# Fitting a nanobody to a Bacillota antirepressor-domain protein

The target is a Bacillota protein containing an antirepressor C-terminal domain, and the sequence used may be just one domain of it. The site spans its N-terminal loop and helix, a nearby loop, and a helix end near the C-terminus.

Target sequence: MNDVLNVTATQIDDMKHCIGFAIQRVKRGKYKAYRNRYIASDDNRGWDDLVSKGLARKQSFKNGSGENPQLYYLSEEGFRFLGGLLEVKITEMD

Starting nanobody: EVQLVESGGGVVQPGGSLRLSCVASRIDVSISTMAWYRQTPGNQRDWLATIGSRGGIRYADSVKGRFTVSRDNAKNTVYLQMNSLRPEDTALYYCRDLDTDYWGQGTLVTVSS

A model of the two together, with the target as the first chain:
Amino acid sequence: MNDVLNVTATQIDDMKHCIGFAIQRVKRGKYKAYRNRYIASDDNRGWDDLVSKGLARKQSFKNGSGENPQLYYLSEEGFRFLGGLLEVKITEMD
Amino acid sequence: EVQLVESGGGVVQPGGSLRLSCVASRIDVSISTMAWYRQTPGNQRDWLATIGSRGGIRYADSVKGRFTVSRDNAKNTVYLQMNSLRPEDTALYYCRDLDTDYWGQGTLVTVSS
């Protein structure tokens, strides 16, 4: 069985930041994410762990700052995991 | 200001049990998403369990089956019941309000023979 439910506080905070989560923006138990991106200046160990667990995806970000810019974003499973923790249904806008 | 105060830590033998408490002020735990974490020296804080306002409970795989989160709304308190404790459970244990991101100060649990 995959240990996808073993995450750190920083990883949870980064997932929330990635989608701009704020409790004030939750309506009727739903959050519509106006973004789904986290730009890193290099490979990021915490995000790479989330990718290995299927909670996130990764791609090169040539217009970013830094030595080896990466774009991370949550997968469908990432939305479900984070939404399950927060008791919120998370969807993307558009 | 929100305050979270953990207690109930101590020294226990392997296989033993402890119940941690997290008493909250200036928030209502009955409408909050509350979580437990732990930290060993040199490492990040690991998520252990979450209890949401509607009673949804989730556990990290590392503690599922051994730890139980609960709350007592009348006392504005969240509990972590820890059973079948192992030396690797030795850590500083924190509660957190995931809605406001406030942390408690932590309570130390030592599991040693």
């Amino acid at each position: 069985m995959n240990d996808v439910l073993n995450v750190t506080a920083t990883q949870i905070d980064d997932m929330k930041h990635c989608i701009g989560f704020a409790i004030q923006r939750v309506k009727r138990g739903k959050y519509k994410a106006y973004r789904n991106r986290y730009i890193a200046s290099d490979d990021n160990r915490g995000w790479d762990d989330l990718v290995s667990k299927g909670l996130a995806r990764k791609q090169s970000f040539k217009n970013g700052s830094g030595e080896n810019p990466q774009l991370y974003y949550l997968s469908e499973e990432g939305f479900r995991f984070l939404g399950g923790l927060l008791e919120v249904k998370i969807t993307e806008m558009d | 200001e929100v305050q979270l105060v953990e207690s109930g830590g101590g020294v226990v033998q392997p296989g033993g049990s402890l119940r941690l408490s997290c008493v909250a002020s200036r928030i209502d735990v009955s409408i909050s998403t509350m979580a437990w974490y732990r930290q060993t020296p040199g490492n990040q804080r690991d998520w252990l369990a979450t209890i949401g306002s509607r009673g949804g409970i989730r556990y990290a795989d590392s503690v599922k089956g051994r730890f139980t989160v609960s709350r007592d709304n009348a006392k504005n308190t969240v509990y972590l019941q820890m059973n079948s404790l192992r030396p690797e459970d030795t850590a500083l244990y924190y509660c957190r309000d995931l809605d406001t991101d406030y942390w408690g100060q932590g309570t130390l649990v030592t599991v040693s023979s």

Residues are numbered sequentially along each chain, without an antibody numbering scheme. All structures and binding effects here are computed, and none of these nanobodies has been made or tested. Each variant is compared with the incumbent, the best design so far.

## CDR2 and the target's Glu87

What does Arg54→Tyr do in the binder's CDR2?

Prediction: The modelled interaction gets much weaker. Arg54 lies against the target's Glu87 and hydrogen-bonds with it, whereas the tyrosine variant has no reliable docked structure. A rigid, neutral ring may be a poor substitute for a flexible, positive chain beside an acid.

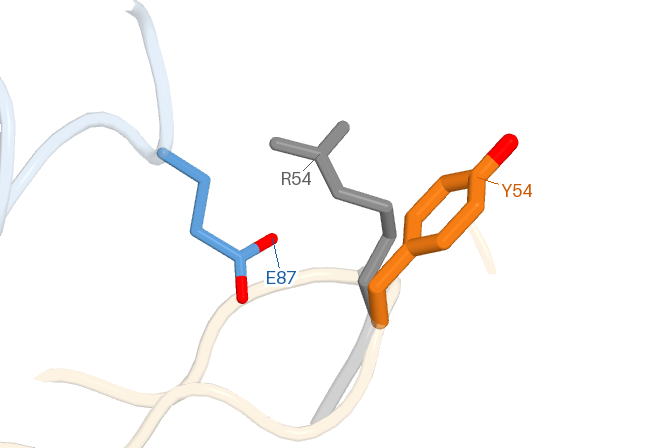
Arg54→Tyr overlaid on the earlier pose near Glu87, with the old side chain gray, the new one orange and the target blue. The close-ups each come from a single predicted structure, whose polar contacts are dashed; a bond that most other predictions lack is treated as absent in the text.

And Arg54→Phe, the same ring without its hydroxyl?

Prediction: This too is predicted to weaken binding sharply. Again no trustworthy complex emerges, which suggests that tyrosine's hydroxyl is not the main difficulty. Arg54 stays.

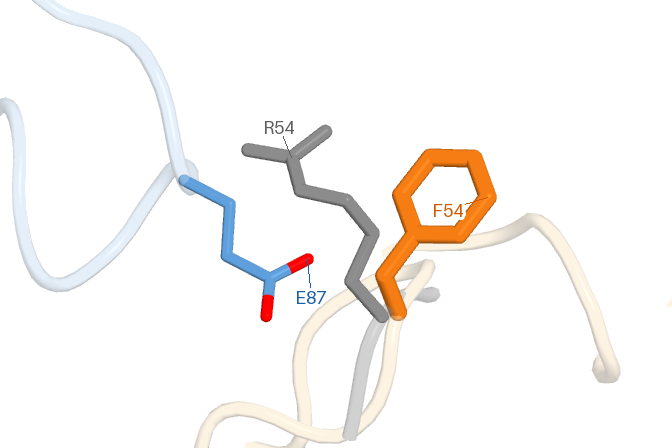
Arg54→Phe overlaid on the earlier pose near Glu87.

How does Gly52→Ala fare in the same loop?

Prediction: It is predicted to diminish binding. Gly52 only grazes the target's Glu87. Alanine presses against it, but the binder's Ser53 loses its backbone hydrogen bond to that residue. Even a methyl group seems to disturb the loop, so glycine is kept.

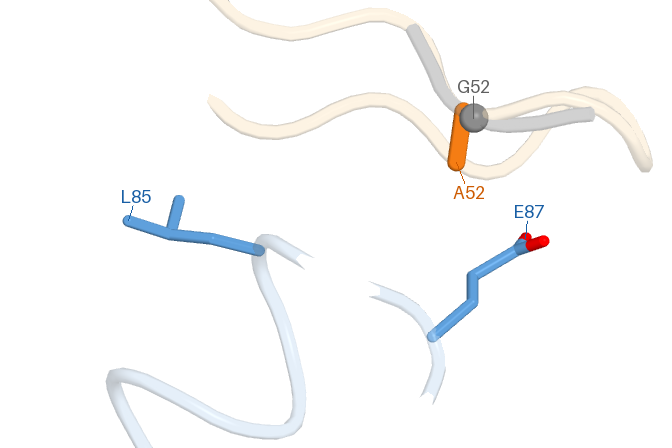
Gly52→Ala beside the target's Leu85 and Glu87.

What about another CDR2 glycine, with Gly56→Ser?

Prediction: The replacement is predicted to boost binding. Serine keeps glycine's backbone hydrogen bond to the target's Glu87 and adds a side-chain bond and close packing. The binder's Ser53 and Gly55 also gain bonds to Glu87, so the loop appears to enclose the acid better. This variant becomes the incumbent.

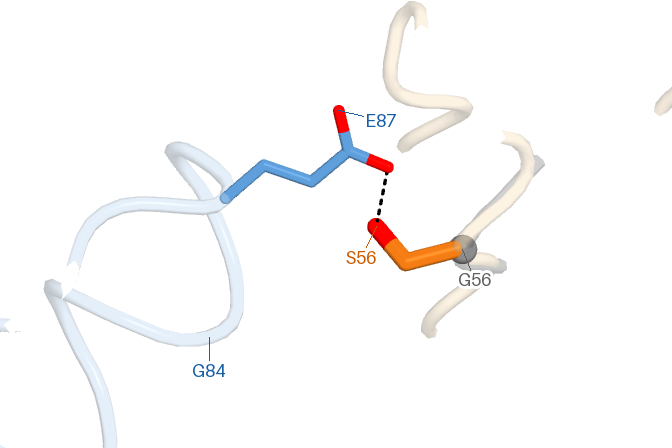
Gly56→Ser beside the target's Gly84 and Glu87.

## The loops around the target's Leu85 and Leu86

What follows from Asp99→Phe in CDR3?

Prediction: The modelled interaction gets stronger. Aspartate rests against the target's Ile23, while phenylalanine reaches both Ile23 and Leu86. A ring probably suits these oily neighbours better than a charge does. Phe99 joins Ser56 in the incumbent.

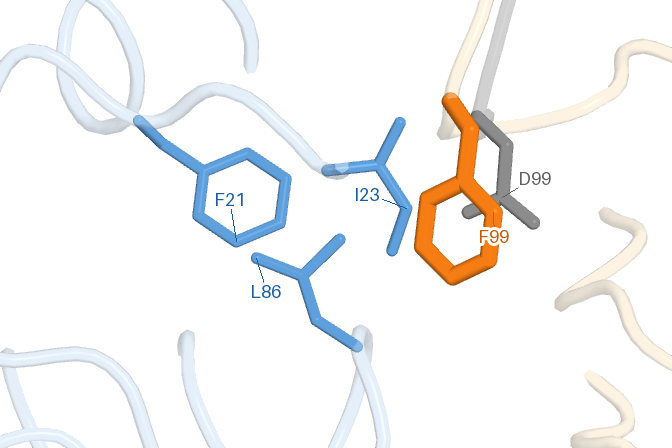
Asp99→Phe among the target's Phe21, Ile23 and Leu86.

Does Thr33→Ser in CDR1 make a difference?

Prediction: Modelled binding stays about the same. Threonine only brushes the target's Leu85 and Leu86, and serine hydrogen-bonds to the Leu85 backbone. The added bond brings no clear advantage, so Thr33 remains.

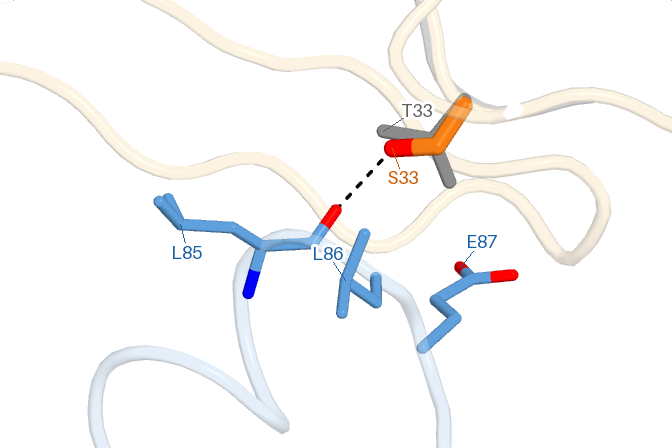
Thr33→Ser beside the target's Leu85, Leu86 and Glu87.

What does a longer, polar side chain do in Gly52→Gln?

Prediction: It is predicted to weaken binding greatly. Glutamine reaches the backbone of the target's Gly84 and leans on Glu87, and the binder's Arg54 gains a salt bridge to Glu87. However, Thr50 loses contact with the target's Leu85, Arg54 loses its bond to the Glu87 backbone, and Gly55 also lets go of Glu87. As with alanine, a side chain here seems to displace its neighbours, and Gly52 stays.

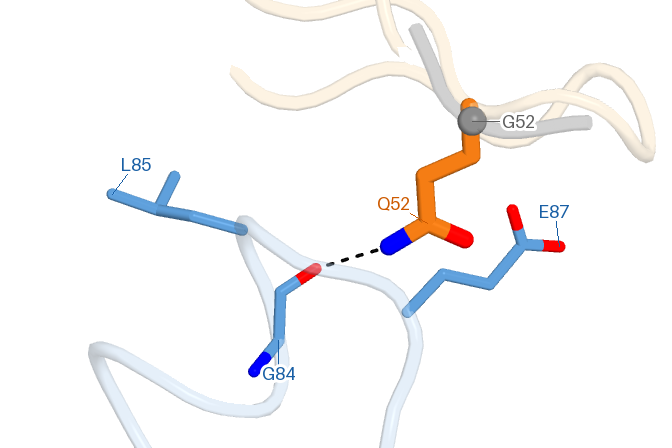
Gly52→Gln near the target's Gly84, Leu85 and Glu87.

How does CDR3 respond to Leu98→Trp?

Prediction: The modelled interaction gets far weaker. Leu98 sits against the target's Leu86 and hydrogen-bonds through its backbone to Lys16. With tryptophan, no dependable binding arrangement is found. The large ring may not fit, and leucine is retained.

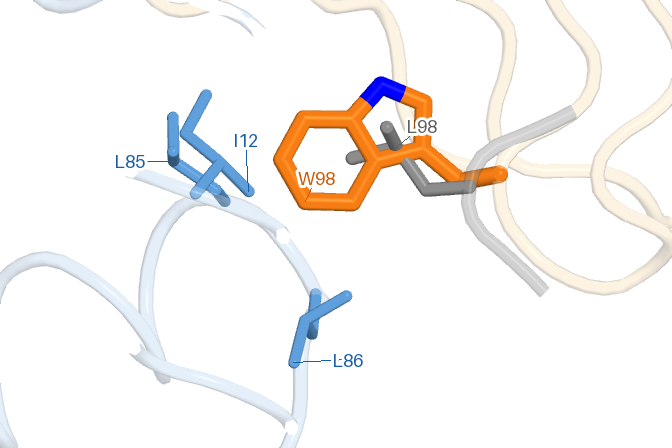
Leu98→Trp with the target's Ile12, Leu85 and Leu86.

## CDR2 and CDR3 along the target's C-terminal stretch

What happens with a small polar residue, in Arg54→Thr?

Prediction: The variant is predicted to diminish binding. Threonine still touches and hydrogen-bonds to the target's Glu87, but lacks arginine's bond to its backbone. The binder's Gly55 and Ser56 lose backbone bonds to Glu87, and Gln44 loses its bond to the target's Thr10. Arginine stays, and its reach and charge plausibly explain why it outperforms all three substitutes.

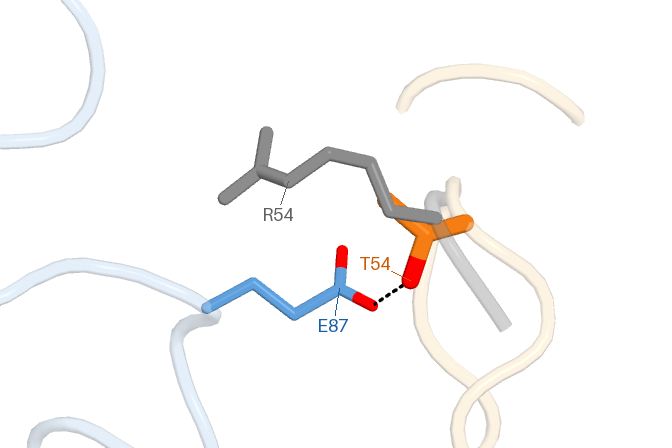
Arg54→Thr beside the target's Glu87.

What is the effect of Thr50→Ile in CDR2?

Prediction: It is predicted to weaken binding severely. Thr50 nestles against the target's Leu85, so isoleucine might seem a natural match, yet the variant cannot be placed with confidence. Extra bulk or the missing hydroxyl could be responsible. Thr50 is kept.

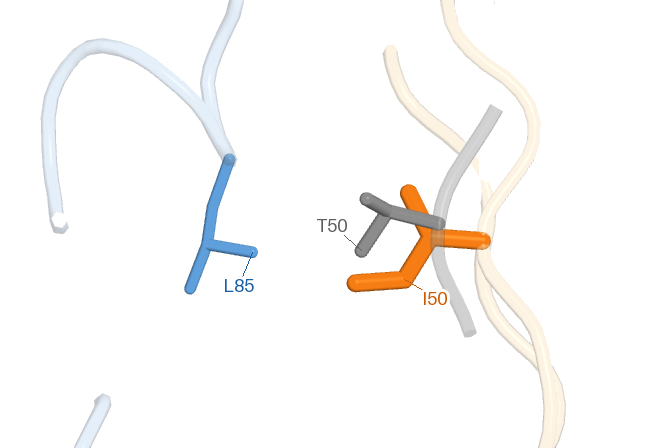
Thr50→Ile beside the target's Leu85.

How does a positive charge fare in CDR3, with Phe99→Arg?

Prediction: The modelled interaction gets weaker. Arginine still lies on the target's Ile23, but trades packing against Leu86 for a hydrogen bond to its backbone. The binder's Gly55 also loses its bond to Glu87. The polar contact apparently cannot make up for the ring.

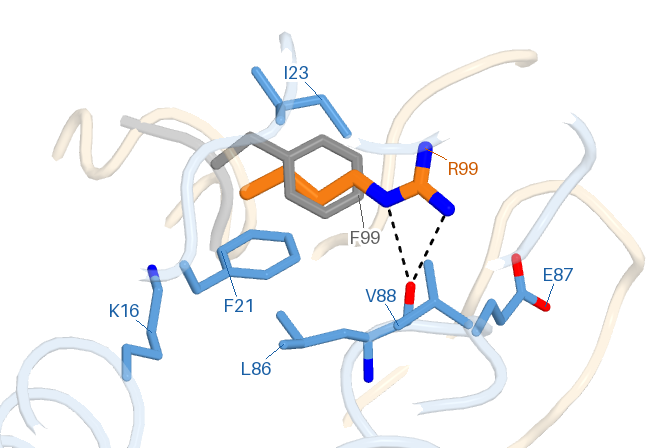
Phe99→Arg near the target's Phe21, Ile23, Leu86 and Val88.

And something small and uncharged, Phe99→Ser?

Prediction: This is also predicted to diminish binding. Serine scarcely reaches the target's Lys16 and Ile23, and the packing on Leu86 disappears. Together with aspartate and arginine, this suggests that the position needs nonpolar bulk. Phe99 stays.

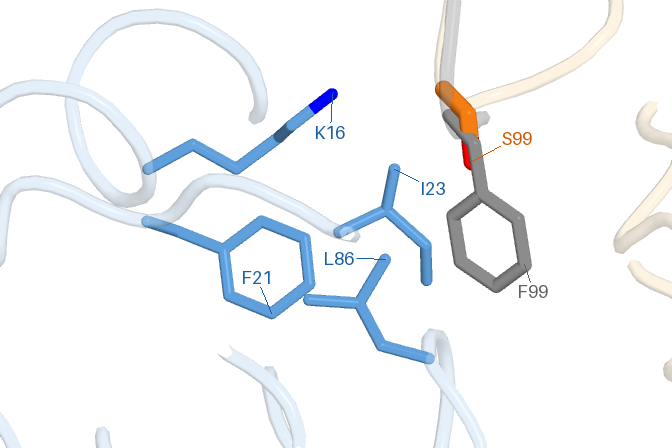
Phe99→Ser near the target's Lys16, Phe21, Ile23 and Leu86.

## CDR1 and CDR2 at the end of the target's helix

What does Ser53→Pro do to CDR2?

Prediction: It is predicted to strengthen binding. Serine's hydrogen bonds to the target's Glu87 give way to proline packing against it. The binder's Thr33 now touches Leu86 and bonds to its backbone, while Thr50 bonds to the Leu85 backbone. Arg58 loses contact with Leu85, and Phe99 with Leu86. Proline may hold the loop in a shape that seats both threonines better. It is carried forward with Ser56 and Phe99.

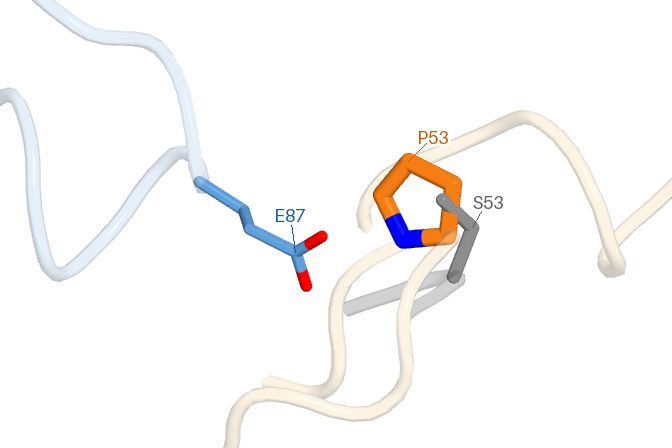
Ser53→Pro beside the target's Glu87.

With Pro53 in place, what does Thr50→Ile do?

Prediction: Once more, the modelled interaction gets much weaker, with no credible docked structure. Thr50 now both touches the target's Leu85 and bonds to its backbone, a bond isoleucine's side chain cannot form. But isoleucine fares badly before that bond appears too, so size may also matter. Threonine remains.

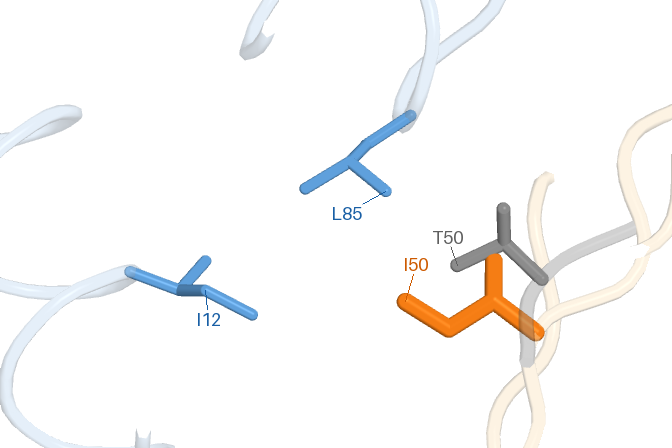
Thr50→Ile near the target's Ile12 and Leu85.

What does Ser56→Arg offer beside the target's Glu87?

Prediction: Computed binding is essentially unchanged. Arginine keeps the packing and backbone hydrogen bond that serine has in this incumbent, without forming a salt bridge. The binder's Phe99 picks up the target's Phe21, to no net benefit. Ser56 stays.

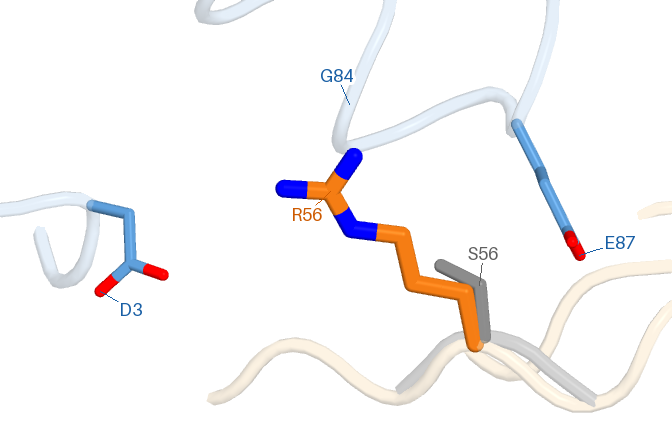
Ser56→Arg near the target's Asp3, Gly84 and Glu87.

How does CDR1 respond to Thr33→Asp?

Prediction: The replacement is predicted to diminish binding drastically. Thr33 touches the target's Leu86 and bonds to its backbone, while the aspartate variant yields no convincing complex. Unlike threonine or serine, aspartate has no hydroxyl to donate a hydrogen bond, and its charge may be unwelcome near the target's backbone carbonyls and Glu87. Thr33 is kept.

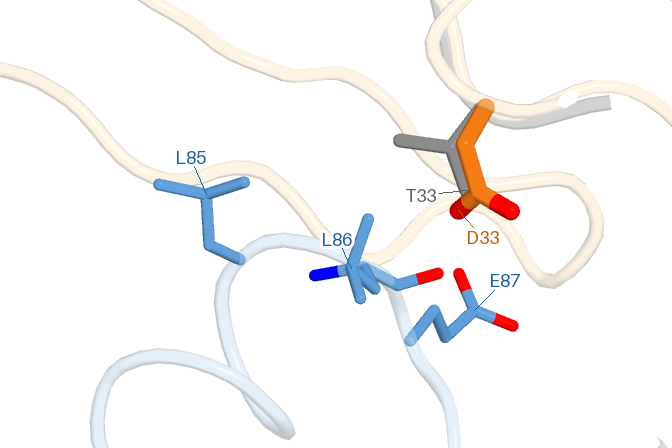
Thr33→Asp overlaid on the earlier pose near Leu85, Leu86 and Glu87.

What comes of placing a ring in CDR2, with Ser56→His?

Prediction: The modelled interaction holds about steady. Histidine preserves the packing and backbone bond to the target's Glu87. The binder's Phe99 gains contact with Phe21, while Gly55 loses its bond to Glu87. Serine, arginine and histidine perform alike, suggesting that their shared contacts matter most. The incumbent stands.

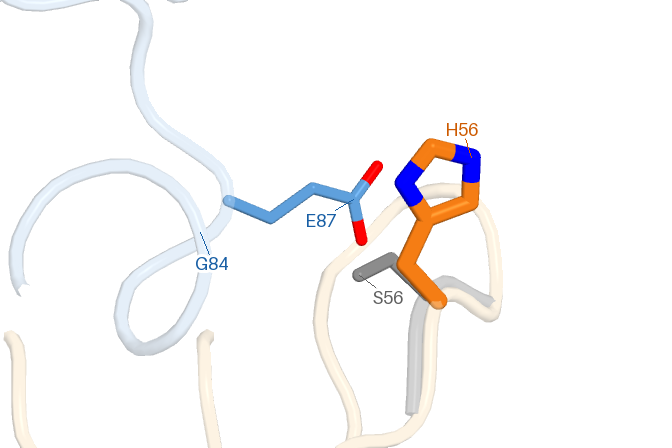
Ser56→His near the target's Gly84 and Glu87.

## What the target wants from a binder

The best design carries Ser53→Pro + Gly56→Ser + Asp99→Phe and is predicted to bind far more strongly than the starting nanobody, with a confidently modelled interface.

Final nanobody: EVQLVESGGGVVQPGGSLRLSCVASRIDVSISTMAWYRQTPGNQRDWLATIGPRGSIRYADSVKGRFTVSRDNAKNTVYLQMNSLRPEDTALYYCRDLFTDYWGQGTLVTVSS

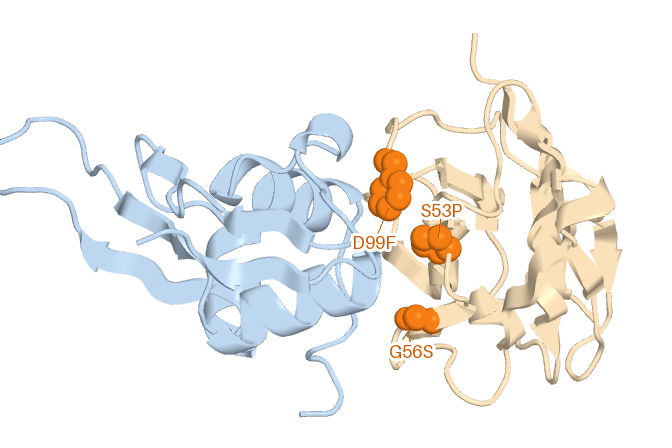
The final complex, with the target pale blue, the binder pale orange and the side chains that differ from the start as orange spheres.

The predictions favor a CDR2 that wraps the target's Glu87. Pro53 packs against it, the backbone at positions 54 to 56 supplies hydrogen bonds, and Arg54 adds a salt bridge in the final model. Position 56 does better with serine than glycine and tolerates arginine or histidine. Small hydroxyl-bearing residues at binder positions 33 and 50 suit the backbone of the target's Leu86 and Leu85. In CDR3, the models favor Leu98 against the target's Leu86 and the nonpolar ring of Phe99, which finally rests on Ile23 and Val88.

Other contacts persist but are never varied, so their importance is untested. The binder's Tyr37, Arg45, Trp47 and Trp103 meet the target's N-terminal segment, while Arg96 and Asp101 pair with the target's Asp13 and Lys16.

On the binder, the predictions argue against adding a side chain at position 52, giving up Arg54 (especially for a ring), and placing aspartate at 33, isoleucine at 50, tryptophan at 98 or a polar residue at 99.